Target, the putative 4-hydroxy-4-methyl-2-oxoglutarate aldolase from Laribacter hongkongensis: MDFLTADLCDEFSDRLQILAPGYASFGGHARFAGRIATLKVFEDNSRVREMLSEPGEGRVLVVDGGGSRRCALVGDQLGALAVRNGWAGIVVYGCIRDSVALGLLPLGVRALATHPLKSVKNGVGERELAVTFDGATFRPGDWLYADEDGVITSPDPLL

Starting design, a 71-residue minibinder: MKTRAELFEEVREQFQRGEITRAEAKAAMREIVADLLGDRYSPAEYRKRERRAMRILAYVALGEPLEDDDD

This is the structural model for those sequences.
């Protein structure tokens, strides 16, 4: 898929939302796009594994982790699961780990930072809610576009 | 110049199309991992990191199972 987020903003600025800066790229794909699936979690990645175990169908999983910098929600095993099941990317309001290994994978990964501590697995989290953080609302079924310059979302496809 | 992820995806696609064997795919993936790891580690540390990376890549590209991490 060939696009630049800056060009999309120039053409469609009134039809999209822009995630604020501060989300570093950790996956092997700096550019990725897809329909959005969402999770709302806090320091528990049980539902992240559950969602990524389902067919991705080229979707991007947006994980509202509450912005926690106390543990990681995604590591190399979950990244591998995402690729195997056909997910295009993962955007995390929170932290990831295994950043070197994630960079080997054909997957978009955006997150606030790395953290070496894994999250708990207590089966807590909510799927398919609209999630809002850092200036953008991500709704299940909306579109996400990411590249080196940023992450944007729109209710309609822009390509 | 291709990234390591692009090189890995090529290996995955070649294997899926039947153009290379499982052994050839693993050899190519070991070269990608070797480039990533370099010569910074003792032999024991290198093997541990290589095993983990190879397990992840073989799961994605070759359909081999992920095993519990014993680290």
């Amino acid at each position: 898929m060939d696009f630049l987020t800056a060009d999309l903003c120039d053409e469609f600025s009134d039809r999209l939302q822009i995630l604020a800066p501060g989300y570093a790229s950790f996956g092997g794909h700096a550019r990725f796009a897809g329909r959005i699936a969402t999770l709302k979690v806090f320091e528990d990645n049980s539902r992240v594994r559950e969602m990524l175990s389902e067919p991705g169908e080229g979707r991007v999983l947006v994980v509202d982790g509450g912005g926690s910098r106390r543990c990681a929600l995604v590591g190399d095993q979950l990244g591998a699961l995402a690729v195997r099941n056909g997910w295009a990317g993962i955007v995390v309001y929170g932290c990831i780990r295994d950043s070197v290994a994630l960079g080997l994978l054909p997957l978009g990964v955006r997150a606030l930072a790395t953290h070496p501590l894994k999250s708990v697995k207590n089966g807590v989290g909510e799927r398919e809610l609209a999630v809002t953080f850092d200036g953008a609302t991500f709704r299940p079924g909306d579109w996400l576009y990411a590249d080196e310059d940023g992450v944007i979302t729109s209710p309609d496809p822009l390509l | 110049m291709k990234t390591r992820a692009e090189l890995f995806e090529e290996v995955r696609e070649q294997f899926q199309r039947g153009e290379i064997t499982r052994a050839e795919a693993k050899a190519a993936m070991r070269e990608i991992v070797a480039d990533l790891l370099g010569d910074r580690y003792s032999p024991a540390e290198y093997r541990k990191r290589e095993r983990r990376a190879m397990r992840i890549l073989a799961y994605v590209a070759l359909g081999e199972p992920l095993e519990d991490d014993d680290d």

The site combines nonpolar patches with charged residues. The binder's third helix lays Ile56, Tyr59 and Val60 against the target helix spanning Asp76 to Arg84, while binder Arg52 pairs with target Asp76 and Asp98. The binder's first two helices cover target Gly28, Val100, Leu104 and Pro106, and the chain ends in an acidic tail.

Every structure and outcome here reflects a model's prediction of the interface, and none was measured in a lab. Each design is built from, and compared with, the incumbent, meaning the best design so far.

## Design 1: Arg52His

Arg52His comes out level with the start in the prediction. Arginine forms salt bridges to target Asp76 and Asp98, whereas the shorter, mostly neutral histidine only hydrogen-bonds to Asp76. New tail contacts with target Arg49, Leu78 and Lys118 may compensate. The start remains the incumbent.

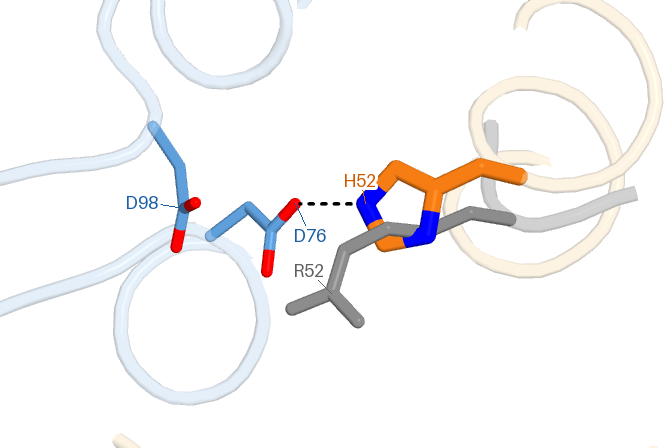
Arg52His near target Asp76 and Asp98, with the old side chain gray, the new one orange and target residues blue. Throughout, dashed lines are the polar contacts of just the one model drawn; only those that persist from model to model count as bonds in the text.

## Design 2: Glu9Phe and Val60Phe

Together, Glu9Phe and Val60Phe come out far behind in the prediction. In the incumbent, Glu9 rests against target Pro106, and Val60 against target Ala80 and Val83. The variant cannot be placed reliably, so its contacts are unknown. Crowding by either aromatic ring is plausible.

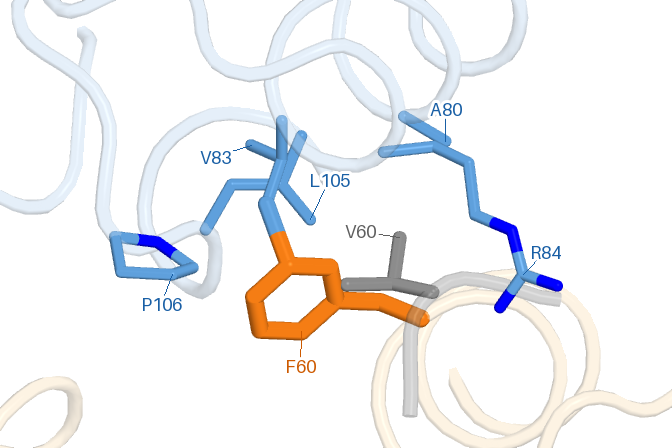
Val60Phe with target Ala80, Val83, Arg84, Leu105 and Pro106.

## Design 3: Ile56Val

With Ile56Val, the prediction is about even, and the incumbent stays. Valine, one carbon smaller, loses touch with target Gln77 but still meets Asp76 and Ala80, which seems sufficient here.

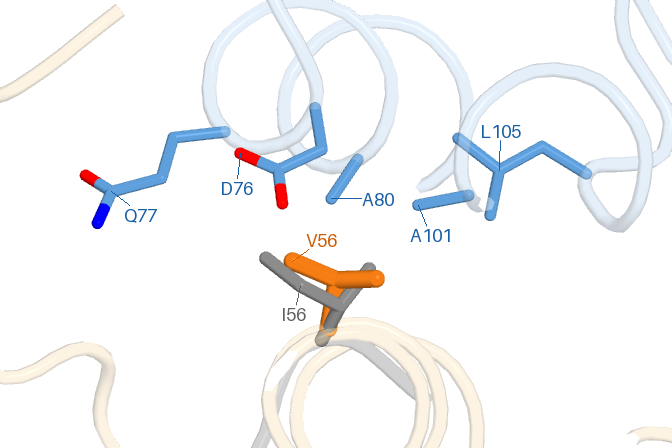
Ile56Val beside target Asp76, Gln77 and Ala80.

## Design 4: Tyr59Phe

Tyr59Phe comes out slightly ahead in the prediction and becomes the incumbent. The ring still lies against target Ala80, Leu81 and Arg84, although a backbone hydrogen bond to Arg84 drops out. This largely nonpolar surface may prefer a ring without a hydroxyl to accommodate.

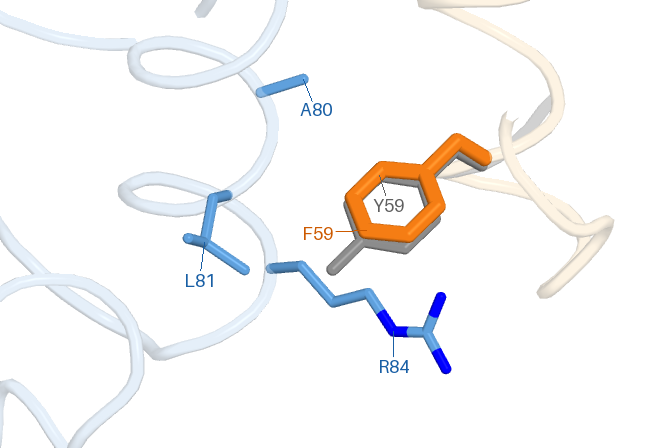
Tyr59Phe with target Ala80, Leu81 and Arg84.

## Design 5: Arg52Lys

Arg52Lys finishes level with the new incumbent and is not kept. Lysine holds the salt bridge to target Asp98 but loses the one to Asp76, while binder Glu9 gains a hydrogen bond to target His29. Bridging both aspartates appears optional.

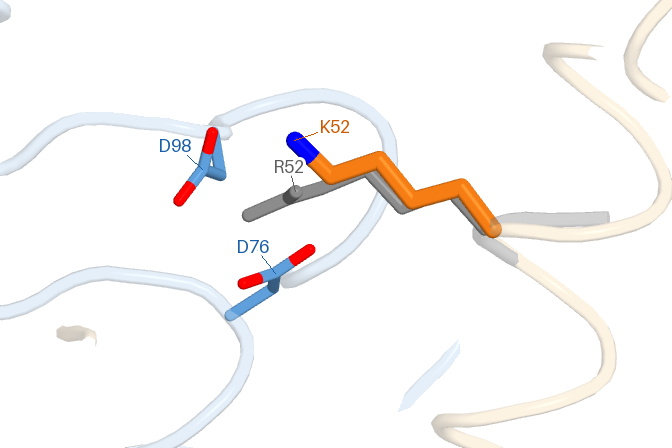
Arg52Lys near target Asp76 and Asp98.

## Design 6: Arg52Lys and Asp70Gly

Combining Arg52Lys with Asp70Gly gives a near tie, leaving the incumbent in place. This time lysine reaches both target aspartates. In the tail, glycine gives up Asp70's salt bridge to target Arg97 and its contacts with Gln77, but keeps a backbone hydrogen bond to target Arg49. Binder Asp68 gains a backbone bond there too, perhaps offsetting the loss.

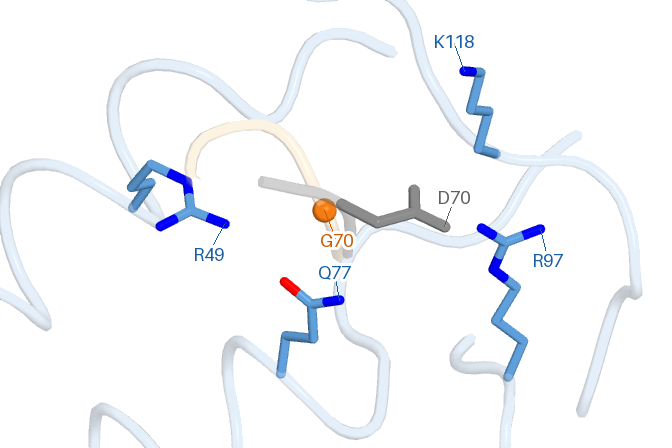
Asp70Gly with target Arg49, Gln77, Arg97 and Lys118.

## Design 7: Ile56Arg

Ile56Arg comes out behind in the prediction. Arginine keeps the contacts with target Asp76, Gln77 and Ala80 and adds a salt bridge to Asp76. However, binder Asp71 loses its bonds to target Leu78 and Arg97, and binder Arg52 sits near the likewise positive Arg97. The new charge pair may not repay the disturbance around it.

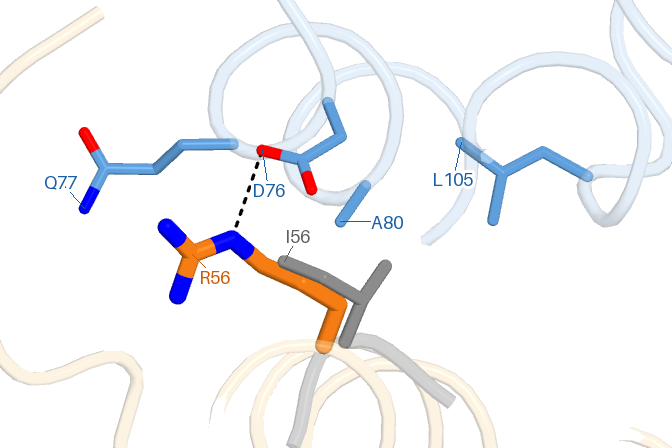
Ile56Arg beside target Asp76, Gln77, Ala80 and Leu105.

## Design 8: Ile56Val

Ile56Val, now alongside Phe59, comes out level and is not carried forward. Valine touches target Asp76, Gln77 and Ala80 just as isoleucine does. Binder Asp71 trades its salt bridge with target Arg97 for a backbone bond to Asp76, so losing that bridge probably does not by itself explain the previous result.

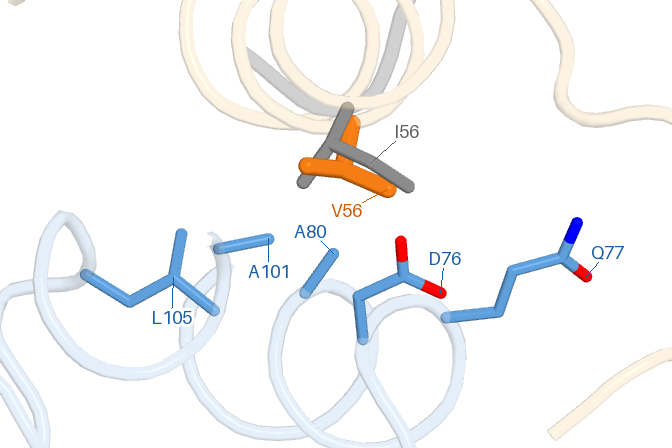
Ile56Val with target Asp76, Gln77, Ala80, Ala101 and Leu105.

## Design 9: Ala5Val

The prediction puts Ala5Val on a par with the incumbent, which stays. Alanine touches target Gly28, and valine extends that to Leu104, Leu105 and Pro106. The added nonpolar contact brings no evident benefit.

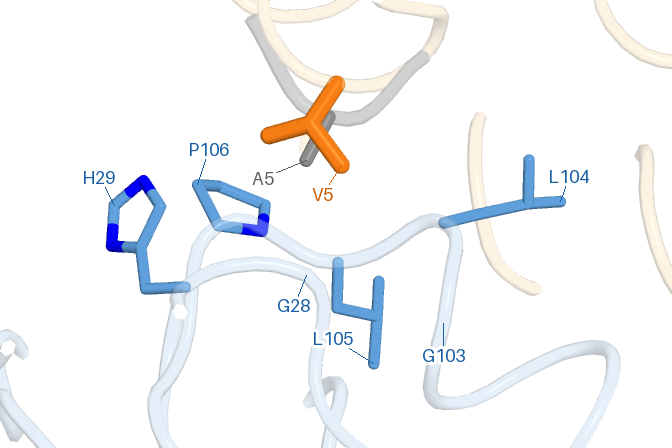
Ala5Val among target Gly28, Leu104, Leu105 and Pro106.

## Design 10: Leu66Val and Asp69Glu

Leu66Val with Asp69Glu falls behind in the prediction. Binder position 66 still touches target Gln77. The longer Glu69 swaps a salt bridge with target Arg49 for one with Arg97 and adds a backbone bond to Gln77. Binder Asp70 now pairs with target Lys121, while binder Asp71 approaches the negative target Asp76. That rearrangement could be the cost, though neither change is tested alone.

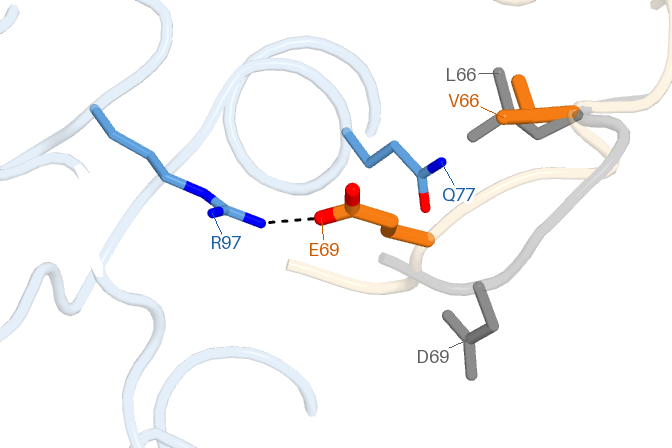
Asp69Glu and Leu66Val near target Gln77 and Arg97, with the old binder overlaid on the new pose.

## Design 11: Val60Met and Asp71Asn

The design carrying Val60Met and Asp71Asn comes out far behind. Methionine reaches beyond target Ala80 and Val83 to Leu105 and Pro106. Binder Asn71 keeps its hydrogen bonds to target Asn45, Gly75, Gln77 and Leu78 and adds others, but cannot form the salt bridge to Arg97. Extra bulk at 60, lost charge at 71, or both could be responsible.

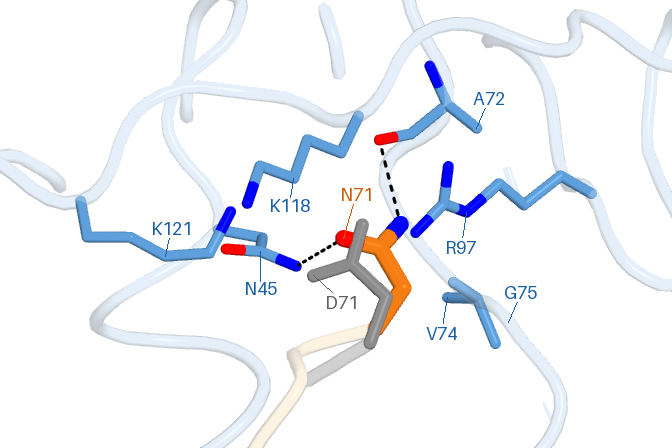
Asp71Asn with target Asn45, Ala72, Gly75, Arg97 and Lys118.

## Design 12: Leu36Val

Leu36Val comes out ahead in the prediction and joins Phe59 in the incumbent. From the binder's second helix, both side chains touch target Val100 and Leu104, so the contacts do not explain the gain. Valine's shape may simply suit this patch better.

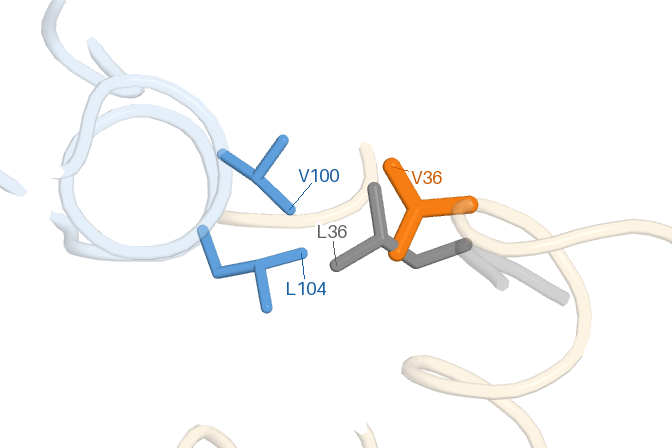
Leu36Val beside target Val100 and Leu104.

## Design 13: Arg52Lys

On the Val36 background, Arg52Lys comes out even, and arginine stays. Lysine preserves the salt bridges to target Asp76 and Asp98, and binder Asp70 picks one up with target Lys118. Either positive side chain seems to serve this acidic spot.

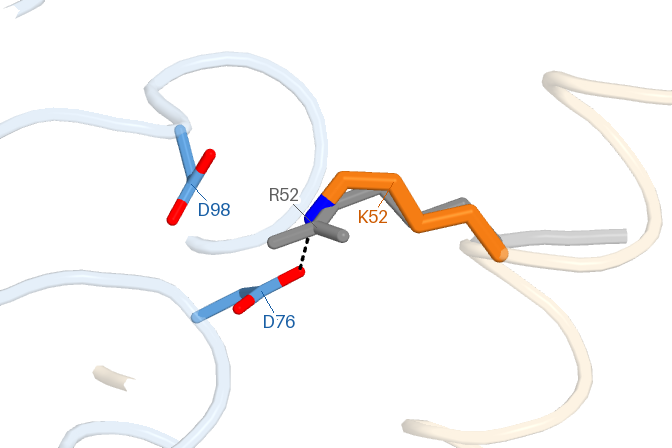
Arg52Lys with target Asp76 and Asp98.

## Design 14: Val60Ile

Val60Ile lands behind the incumbent in the prediction. Isoleucine meets the same target residues, Ala80 and Val83, with one more carbon to fit in. This single change suggests that space is tight, consistent with the paired designs containing phenylalanine or methionine here.

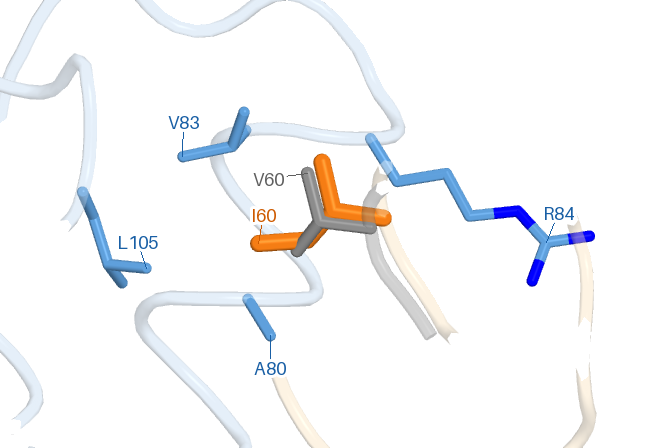
Val60Ile near target Ala80, Val83, Arg84 and Leu105.

## Design 15: Gly63Ser

Gly63Ser leaves the prediction essentially unchanged and is not kept. Glycine and serine both only graze target Arg84 from the binder's loop. Binder Asp69 gains contacts with target Arg49 and Gln77, to no apparent advantage.

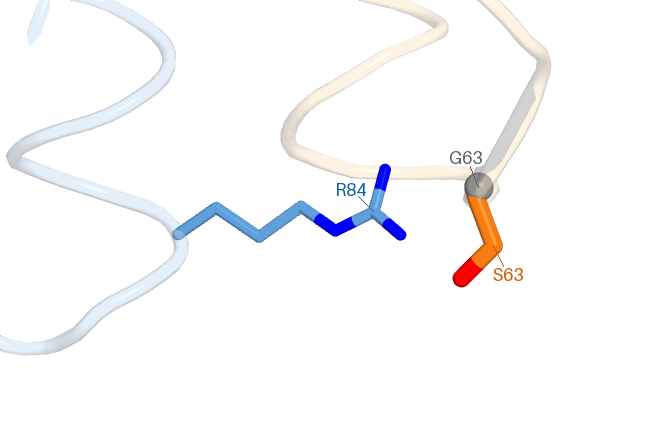
Gly63Ser beside target Arg84.

## Design 16: Val36His and Asp68Gly

Val36His plus Asp68Gly comes out ahead in the prediction, and both are carried forward. Where valine rests on target Val100 and Leu104, histidine hydrogen-bonds to the Val100 backbone and lies against Gly103 and Leu104, though binder Arg4 loses its Leu104 contact. Binder position 68 only skims target Gln77 either way. The hydrogen bond is an appealing explanation, but a more flexible, less acidic tail could also contribute.

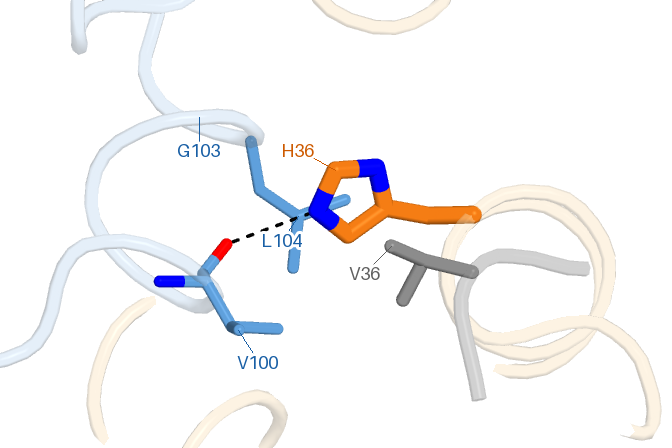
Val36His with target Val100, Gly103 and Leu104.

## Design 17: Ala5Glu and Leu37Ile

With Ala5Glu and Leu37Ile, the design comes out far behind in the prediction. Glutamate keeps alanine's contact with target Gly28 and bonds to the His29 backbone, but loses Pro106. Binder position 37 hardly reaches target Val100 before or after. A charge beside a nonpolar patch may be costly, or the branched isoleucine may unsettle the binder's helix; this pair cannot distinguish the two.

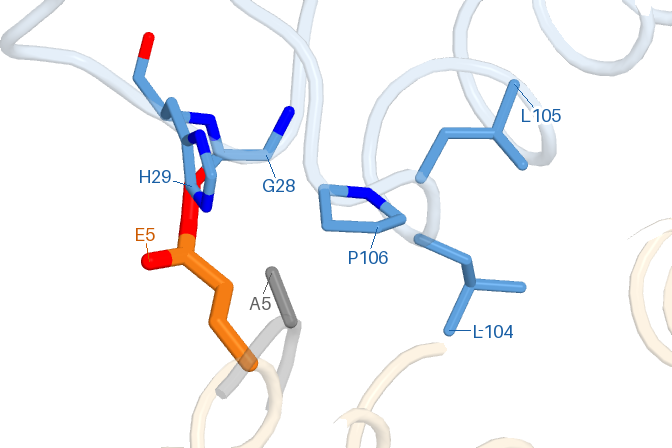
Ala5Glu among target Gly28, His29 and Pro106.

## The overall best

Design 16 is the best of the series, far ahead of the start and with a confidently predicted interface. It differs from the start by Leu36His, Tyr59Phe and Asp68Gly.

Its sequence: MKTRAELFEEVREQFQRGEITRAEAKAAMREIVADHLGDRYSPAEYRKRERRAMRILAFVALGEPLEGDDD

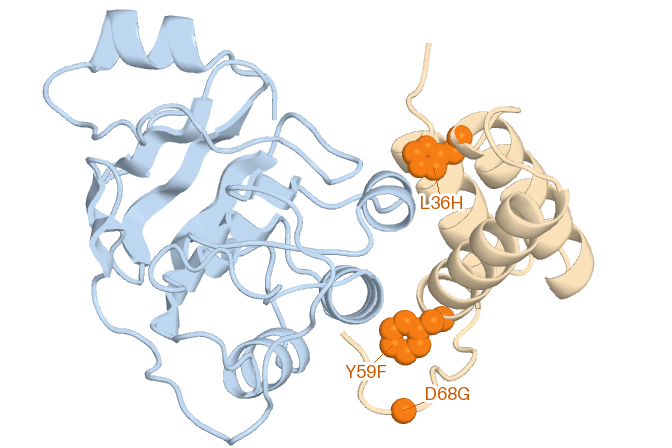
The final complex, with the target pale blue, the binder pale orange and side chains that differ from the start as orange spheres.

## What this target wants

The predictions favor a closely fitted nonpolar face on the binder's third helix, centered on target Ala80: isoleucine or valine at 56, phenylalanine by a slight margin at 59, and valine at 60. At binder position 52, arginine or lysine complements target Asp76 and Asp98, although histidine is tolerated.

Against target Val100 to Leu104, binder position 36 does better with valine than leucine, and better again with a hydrogen-bonding histidine, tested only alongside Gly68. Binder Ala5, Phe8 and Glu9 cover target Pro106, with valine also acceptable at 5. In the final tail, Leu66 touches target Gln77, Asp70 pairs with target Arg97, and Asp71 engages target Asn45, Lys121 and the backbone around Gln77. Tail pairings shift between designs, so treat them cautiously.

The predictions argue against arginine at 56 and anything larger than valine at 60. Ala5Glu with Leu37Ile, Leu66Val with Asp69Glu, and Val60Met with Asp71Asn are also combinations to avoid, even though each makes new contacts.